# Mutating a minibinder against a thiol:disulfide interchange protein

Our target was a thiol:disulfide interchange protein from Planctomycetota, and its site was the surface around a thioredoxin-like pair of cysteines. Every structure and outcome here was predicted by a model, so experiments might tell a different story.

The target sequence, possibly one domain of the protein: MSETKTKTKSDGIHPVNQSAYCFTFRNRIRMRLLASLTFCLLFFSTASAEIRWNNSIESTIESARASRKPILVFVTTDWCHFCKKMKQETWSAPNVSVPISQHFETLILDGDRNKEVVNKMGLKSFPVTLLYTPDGHFVDQQNGYMSTAKVMTWLNSKLR

The 63-residue starting minibinder: QILLKILAALKAGEPTDEQLEYLKKNGLISEEEYEELKEMAKNGGFPMKMKEIIKRIMKKLNQ

Here is the predicted structure of the unmutated complex.
């Protein structure tokens, strides 16, 4: 580690700190600065957009109580085309996924694996989207497919 | 065949009224199931028993 000596050498004979990082990067400078910029862009892109769906009711309730965020529940099945369409289009659109990921605890439930819960909720078709307070009190639900515009209109009307 | 096209439309949630009438007239779905499938096409929701309905239609096709 040759960068240690120009730092007055009083900084420590065993420096693998900031100079090591720059030195390592400089040794890879023939690899190019573009790789570094690309890494930053990729990190920025992945950090901003996606909803992280919890699949545990208990974990989601605990998180909502701690964060004081309302709970958005998406009830789906594997064989449901509209459910897949919402996952691929509605929940993935940044004008929906960004505000939802920031302001809601998000729970996804497979209706075939949660039949008792689905029956207690009185659900007869999929998908269904439900809204609860941070304390777990029911607010509202929407049955069937929702576009990005419909989801945002609905949530704005319920959470003022 | 026409039934295969109808099954694909059911799975996509986009059956036409003519396709649903065909199923009903040929005894492949009940009147209650016909009304549920019309509501699905209108509202974008899959009935809870859609999987069972599709299985029954496919069984009748293989007989």
């Amino acid at each position: 580690m040759s960068e240690t000596k120009t730092k007055t050498k009083s900084d420590g004979i065993h420096p693998v700190n900031q100079s090591a990082y720059c030195f390592t990067f400089r040794n890879r400078i023939r690899m190019r600065l573009l790789a570094s910029l690309t890494f930053c862009l990729l990190f920025f892109s992945t950090a901003s957009a996606e909803i992280r769906w919890n699949n545990s009711i208990e974990s989601t309730i605990e998180s909502a109580r701690a964060s004081r965020k309302p709970i958005l529940v998406f009830v789906t099945t594997d064989w449901c085309h509209f459910c897949k369409k919402m996952k691929q289009e509605t929940w993935s659109a940044p004008n929906v996924s960004v505000p939802i990921s920031q302001h809601f605890e998000t729970l996804i439930l497979d209706g075939d694996r949660n039949k008792e819960v689905v029956n207690k909720m009185g659900l007869k078709s999929f998908p269904v989207t439900l809204l609860y307070t941070p304390d777990g009190h029911f607010v509202d639900q929407q049955n069937g497919y929702m576009s990005t515009a419909k989801v945002m209109t609905w949530l704005n009307s319920k959470l003022r | 065949q026409i039934l295969l096209k109808i099954l694909a439309a059911l799975k996509a949630g986009e059956p036409t009224d003519e396709q649903l009438e065909y199923l009903k007239k040929n005894g492949l779905i009940s009147e209650e199931e016909y009304e549920e499938l019309k509501e699905m096409a209108k509202n974008g929701g899959f009935p809870m028993k859609m999987k069972e309905i599709i299985k029954r239609i496919m069984k009748k096709l293989n007989q």

On the target, C80 lay among the aromatic residues W79, H81 and F82, with K124, F126 and Y145 in nearby loops. The binder met this surface with a loop and the beginning of helix 4. Each mutant was built on the best design so far, the current lead, and compared with it.

## K11->R/G44->E

We begin with the binder's K11, in helix 1, which grazed the target's H81, and its loop residue G44, which formed a backbone hydrogen bond with the target's Y145. Mutating both was predicted to improve binding, and this mutant became the current lead.

R11 still only grazed H81. E44 kept the hydrogen bond and packed against F82 and Y145, while the binder's K51 settled against W79. Glutamate probably supplied surface that glycine lacked, although the two mutations could not be credited separately.

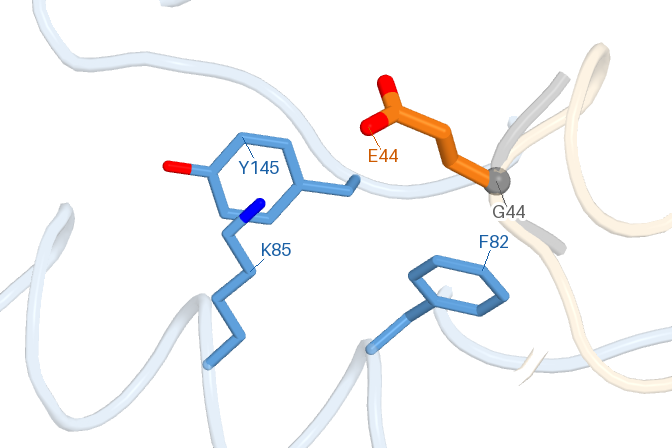
G44->E beside the target's F82, K85 and Y145, with the old side chain gray, the new one orange and target residues blue. Here and below, any dashes link polar atoms that lie close in one sampled model; the text follows the consensus of the predictions, so the two can differ.

## E31->S/F46->M/I54->K

The binder's E31, in helix 3, and I54, in helix 4, had no lasting target contact. Its loop residue F46 lay against W79, C80, H81 and F82 and hydrogen-bonded to F126, backbone to backbone.

The mutant badly underperformed in silico, with no reliable binding pose. Losing the ring was one possible cause, but three simultaneous mutations left the question open.

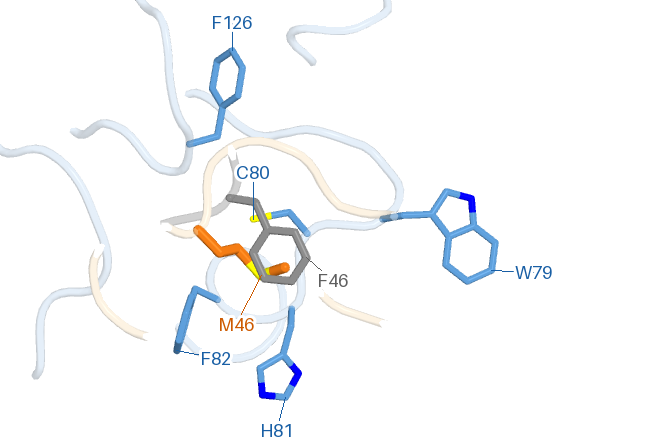
F46->M among the target's W79, C80, H81, F82 and F126.

## R11->G/A41->Y/K51->P

Here R11 brushed H81, A41 in helix 3 had no steady contact, and K51 in helix 4 packed on W79 and formed a salt bridge with the target's D112. The combination was expected to reduce affinity.

G11 still brushed H81, Y41 just reached F82, and the binder's M40 gained contact with S125. P51 stayed against W79 but had no charge to offer D112, which plausibly contributed to the decline.

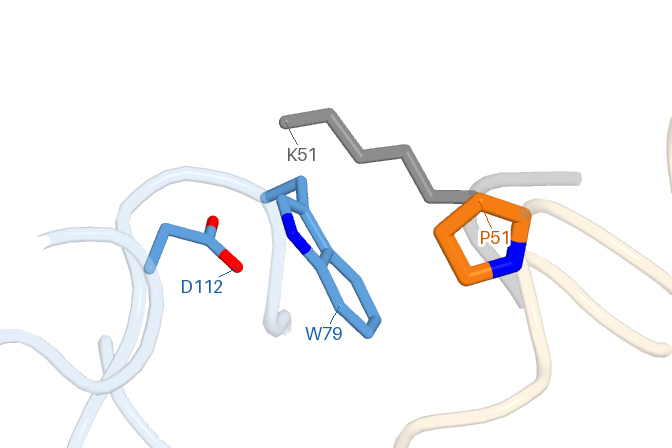
K51->P near the target's W79 and D112.

## E44->F/F46->Y/M48->P

All three original residues made backbone hydrogen bonds: E44 to Y145, F46 to F126, and M48, in helix 4, to K124. E44 and F46 also lay on the aromatic patch, and M48 on V118, K124 and F126.

Binding was predicted to be severely impaired, and the model found no convincing pose. Proline lacks a backbone NH and may have disrupted the pairing with K124, though either aromatic substitution could have contributed.

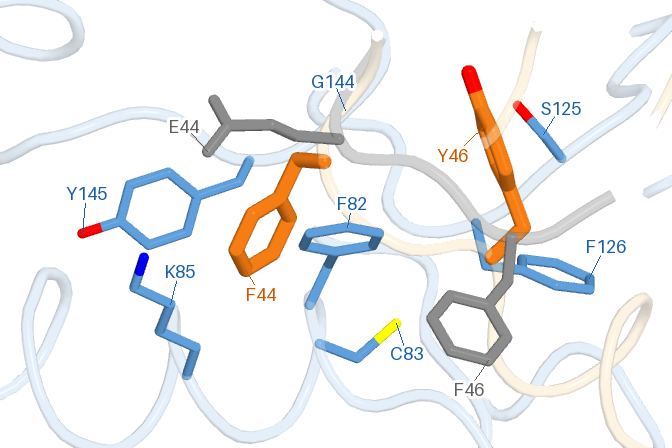
E44->F/F46->Y overlaid on the earlier pose, near the target's F82, F126 and Y145.

## E44->T

What about threonine alone at position 44, where glutamate packed on F82 and Y145? It underperformed in silico.

Yet T44 kept the packing and the backbone hydrogen bond, and even added a hydrogen bond to the backbone of Y145. The contacts did not explain the loss; perhaps this loop disliked a side chain branched close to the backbone.

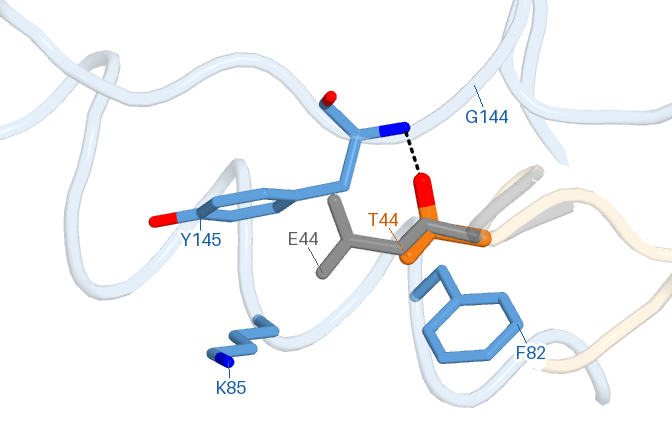
E44->T beside the target's F82, G144 and Y145.

## A12->P/M48->S/M50->L

A12, in helix 1, lightly touched H81. In helix 4, M48 rested on V118, K124 and F126, and M50 on W79. Replacing all three was expected to reduce affinity sharply.

No dependable pose remained. Serine would have removed most of the nonpolar surface at 48, and proline might have strained helix 1, but neither effect was separated from that of the leucine.

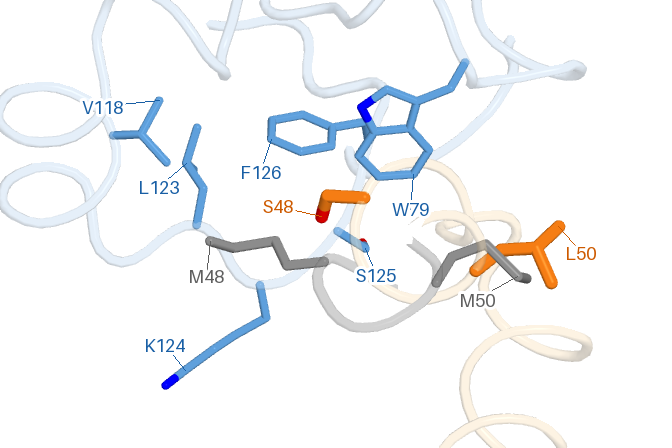
M48->S/M50->L overlaid on the earlier pose, with the target's W79, V118, K124 and F126.

## R11->H

This mutant changed only the helix 1 arginine that skimmed H81. It was predicted to impair binding greatly, and the binder could not be placed with confidence.

So faint a contact hardly accounted for that. Histidine is shorter, mostly neutral and less favorable in a helix, and any of those differences might have mattered.

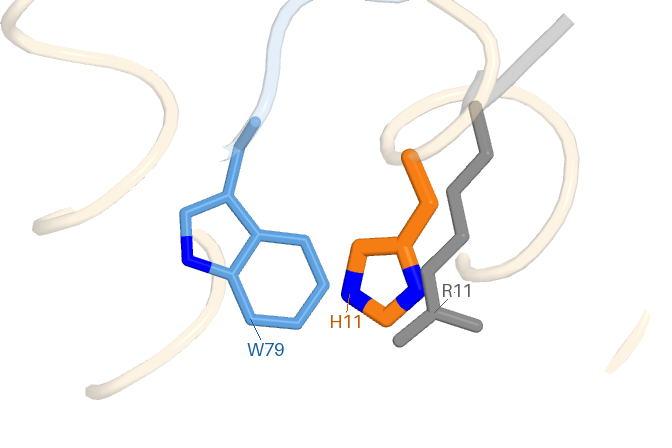
R11->H near the target's W79.

## P47->L

The binder's P47 sat in the loop between F46 and M48, making only glancing contact with W79, K124 and S125. With leucine there, the mutant underperformed in silico by a wide margin and had no trustworthy pose.

Proline restricts the backbone, so it may have held its neighbors in position for their hydrogen bonds.

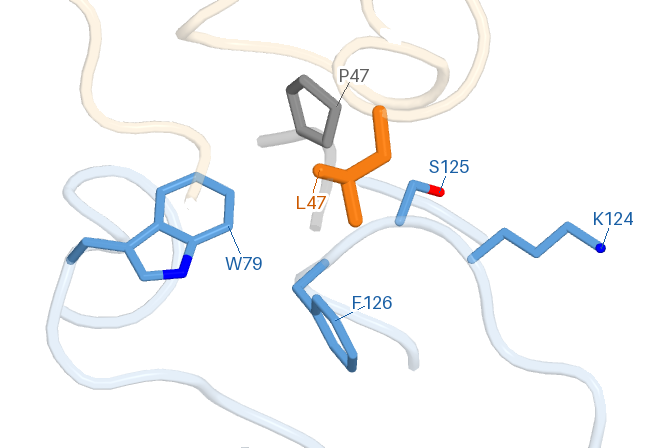
P47->L beside the target's W79, K124, S125 and F126.

## M48->A

Next, M48 alone was shortened, trimming the side chain that lay across V118, K124 and F126. Affinity was expected to fall steeply, and the pose became uncertain.

Alanine can still make a backbone hydrogen bond and suits a helix, so the likely loss was methionine's long nonpolar reach. That also fitted the results with serine and proline.

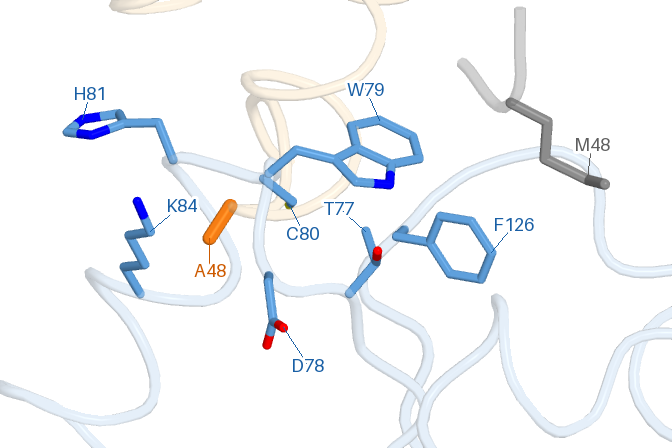
M48->A overlaid on the earlier pose, with target residues including W79, C80 and F126.

## E44->I

Isoleucine offered a fully nonpolar side chain where E44 met F82 and Y145. The mutation was predicted to impair binding heavily, leaving no credible pose.

Aromatic neighbors apparently did not make this a place for just any hydrophobic residue. Like threonine, isoleucine branches at its first side-chain carbon, which may have suited the loop poorly.

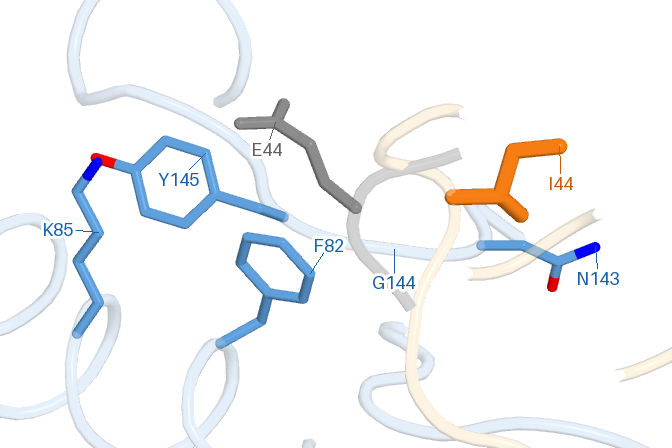
E44->I near the target's F82, G144 and Y145.

## R11->N/A41->D/E44->V

Before these mutations, R11 grazed H81, A41 had no steady partner, and E44 lay on F82 and Y145. The mutant fell far short of the current lead in silico, without a well-defined pose.

Valine fitted the pattern of branched residues at 44, but asparagine and aspartate are also weak helix formers and could have shared the blame.

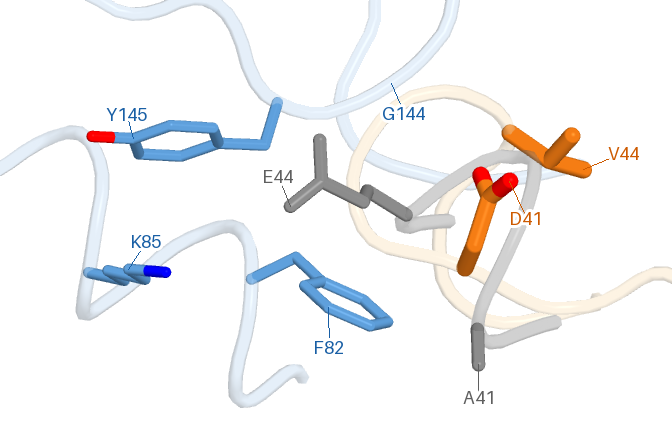
A41->D/E44->V overlaid on the earlier pose, near the target's F82, K85 and Y145.

## R11->I/G45->I/P47->H

These positions made only light contacts: R11 with H81, loop residue G45 with F82, F126 and P127, and P47 with W79, K124 and S125. A large reduction in affinity was expected, and no reliable pose emerged.

Replacing both glycine and proline may have reshaped the loop, though the simultaneous loss of R11 clouded that reading.

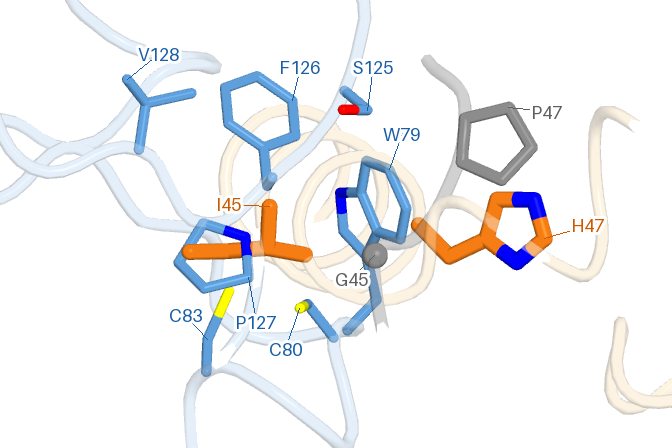
G45->I/P47->H overlaid on the earlier pose, with the target's W79, S125, F126 and P127.

## I54->K

Now lysine alone replaced I54, the helix 4 residue with no lasting target contact. This was expected to enhance affinity greatly, and the mutant became the current lead.

K54 packed on W79, as did the binder's L7 and R11, and R11 gained a backbone hydrogen bond with H81. Meanwhile F46 lost its packing on H81 and F82, and K51 its packing on W79. Lysine can lay its carbon chain along a tryptophan ring while keeping its charge exposed, which may have encouraged this rearrangement. The earlier triple mutant containing I54->K had hidden its benefit.

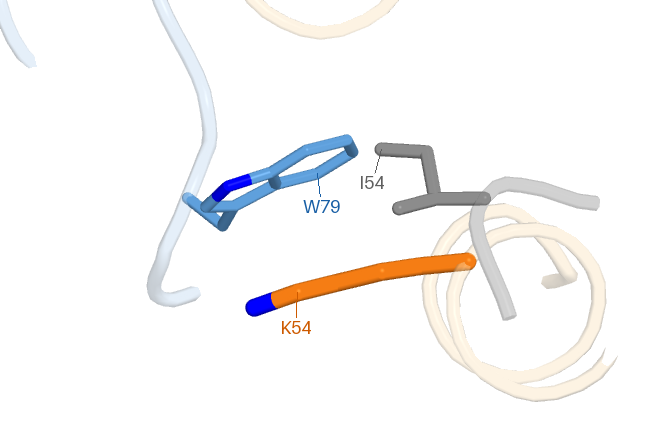
I54->K beside the target's W79.

## K5->A

K5, in helix 1, made no steady contact with the target. Alanine there was predicted to impair binding severely, and the model lost confidence in the pose.

No interface contact explained this, so any effect was presumably indirect.

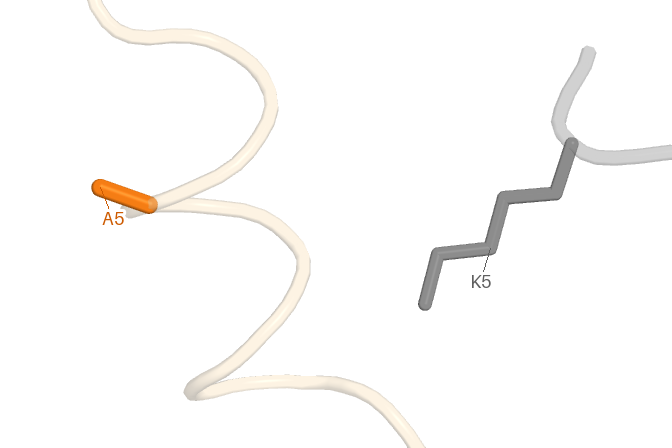
K5->A overlaid on the earlier pose, with no target residue close enough to draw.

## K5->A/F46->M

The same mutation of the noncontacting K5 was paired with methionine at F46, which by now packed on W79 and C80 and retained its backbone bond to F126. The pair strongly underperformed in silico, again with no secure pose.

Since K5->A had done that alone, we learned little about the methionine.

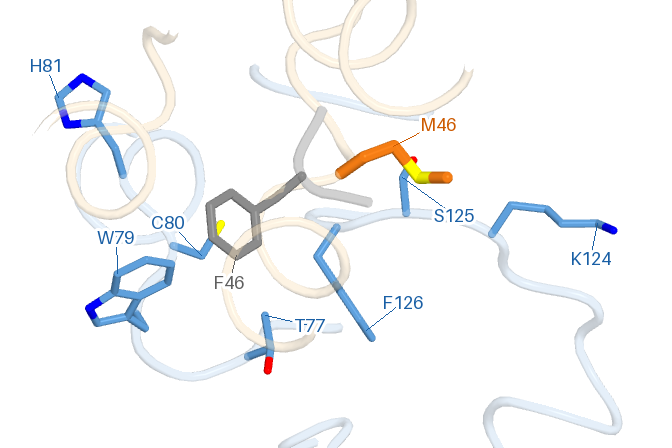
F46->M overlaid on the earlier pose, near the target's W79, C80 and F126.

## K5->A/F46->M/K49->S

To those two mutations was added serine at K49, a helix 4 residue that likewise had no steady target contact. This mutant outperformed the current lead in silico and took its place, carrying all three mutations forward.

M46 kept the packing on C80 and the backbone bond to F126, but no longer packed on W79. Neither A5 nor S49 engaged the target. K49->S therefore made the difference in this background, for reasons the contacts did not reveal, and the ring at 46 proved dispensable here.

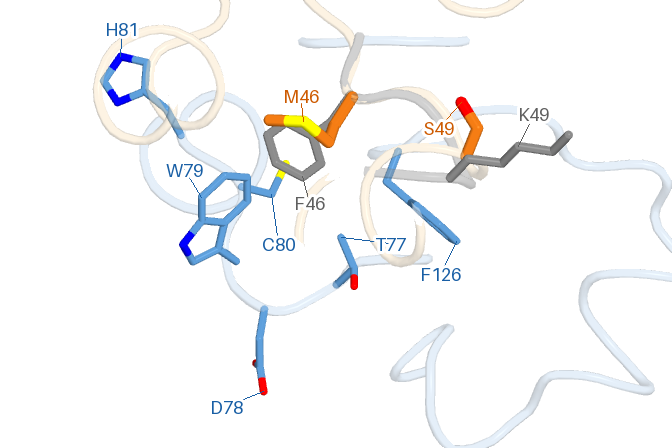
F46->M/K49->S with the target's W79, C80, H81 and F126.

## L7->V/L10->I/R11->A

In helix 1, L7 and R11 packed on W79, L10 brushed it, and R11 made its backbone bond to H81. Changing all three was predicted to impair binding substantially.

V7 and A11 still lay against W79, but I10 lost contact and the H81 bond disappeared. Smaller side chains at 7 and 11 probably covered the tryptophan less fully, though no single mutation could be blamed.

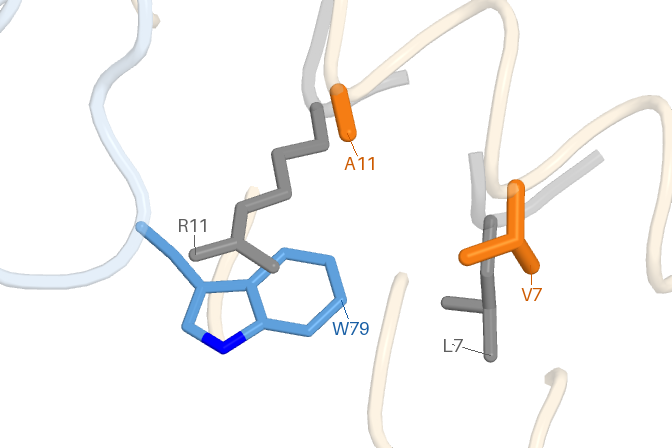
L7->V/R11->A near the target's W79.

## L7->A/K51->S

L7 rested on W79, while K51 formed its salt bridge with D112 and sat close to the target's similarly charged K115. The mutations were expected to reduce affinity.

A7 still packed on W79, and M46 gained F82, but S51 only grazed D112. The binder's K55 now approached K115, so the salt bridge was gone while a like-charge pairing remained. That, or the smaller residue at 7, could explain the result.

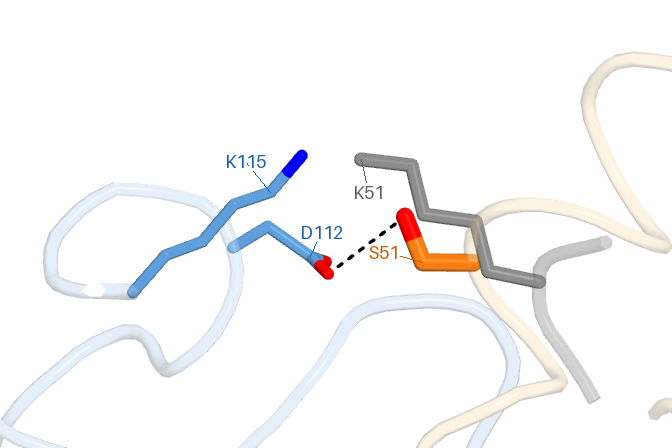
K51->S near the target's D112 and K115.

## The best design and what the target wants

The best design carried K5->A/K11->R/G44->E/F46->M/K49->S/I54->K. It far outperformed the start in silico, with a confidently predicted interface.

Its sequence: QILLAILAALRAGEPTDEQLEYLKKNGLISEEEYEELKEMAKNEGMPMSMKEIKKRIMKKLNQ

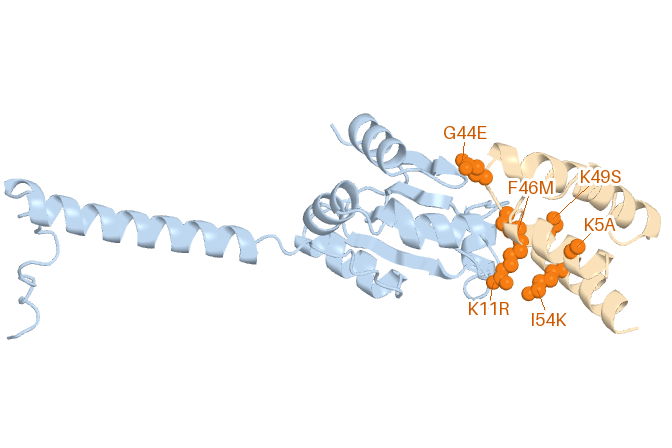
The final complex, with the target pale blue, the binder pale orange and side chains that differ from the start as orange spheres.

The predictions favored surrounding the target's W79 with long side chains, here L7, R11, M50 and K54, with K54 giving the clearest single gain. They also favored backbone hydrogen bonds from binder positions 11, 44, 46 and 48 to the target's H81, Y145, F126 and K124, respectively.

Position 44 did best with glutamate against F82 and Y145, and position 48 with methionine across V118, K124 and F126. Position 46 accepted phenylalanine or, in the right background, methionine on C80. Lysine at 51, paired with D112, appeared worth keeping, although it was never changed alone.

The predictions argued against branched or bulky hydrophobic residues at 44, shortening M48, replacing R11, and disturbing the loop at P47 or, less certainly, G45. They also cautioned against treating noncontacting positions as free to change: alanine at 5 was tolerated only in the mutant that also carried serine at 49.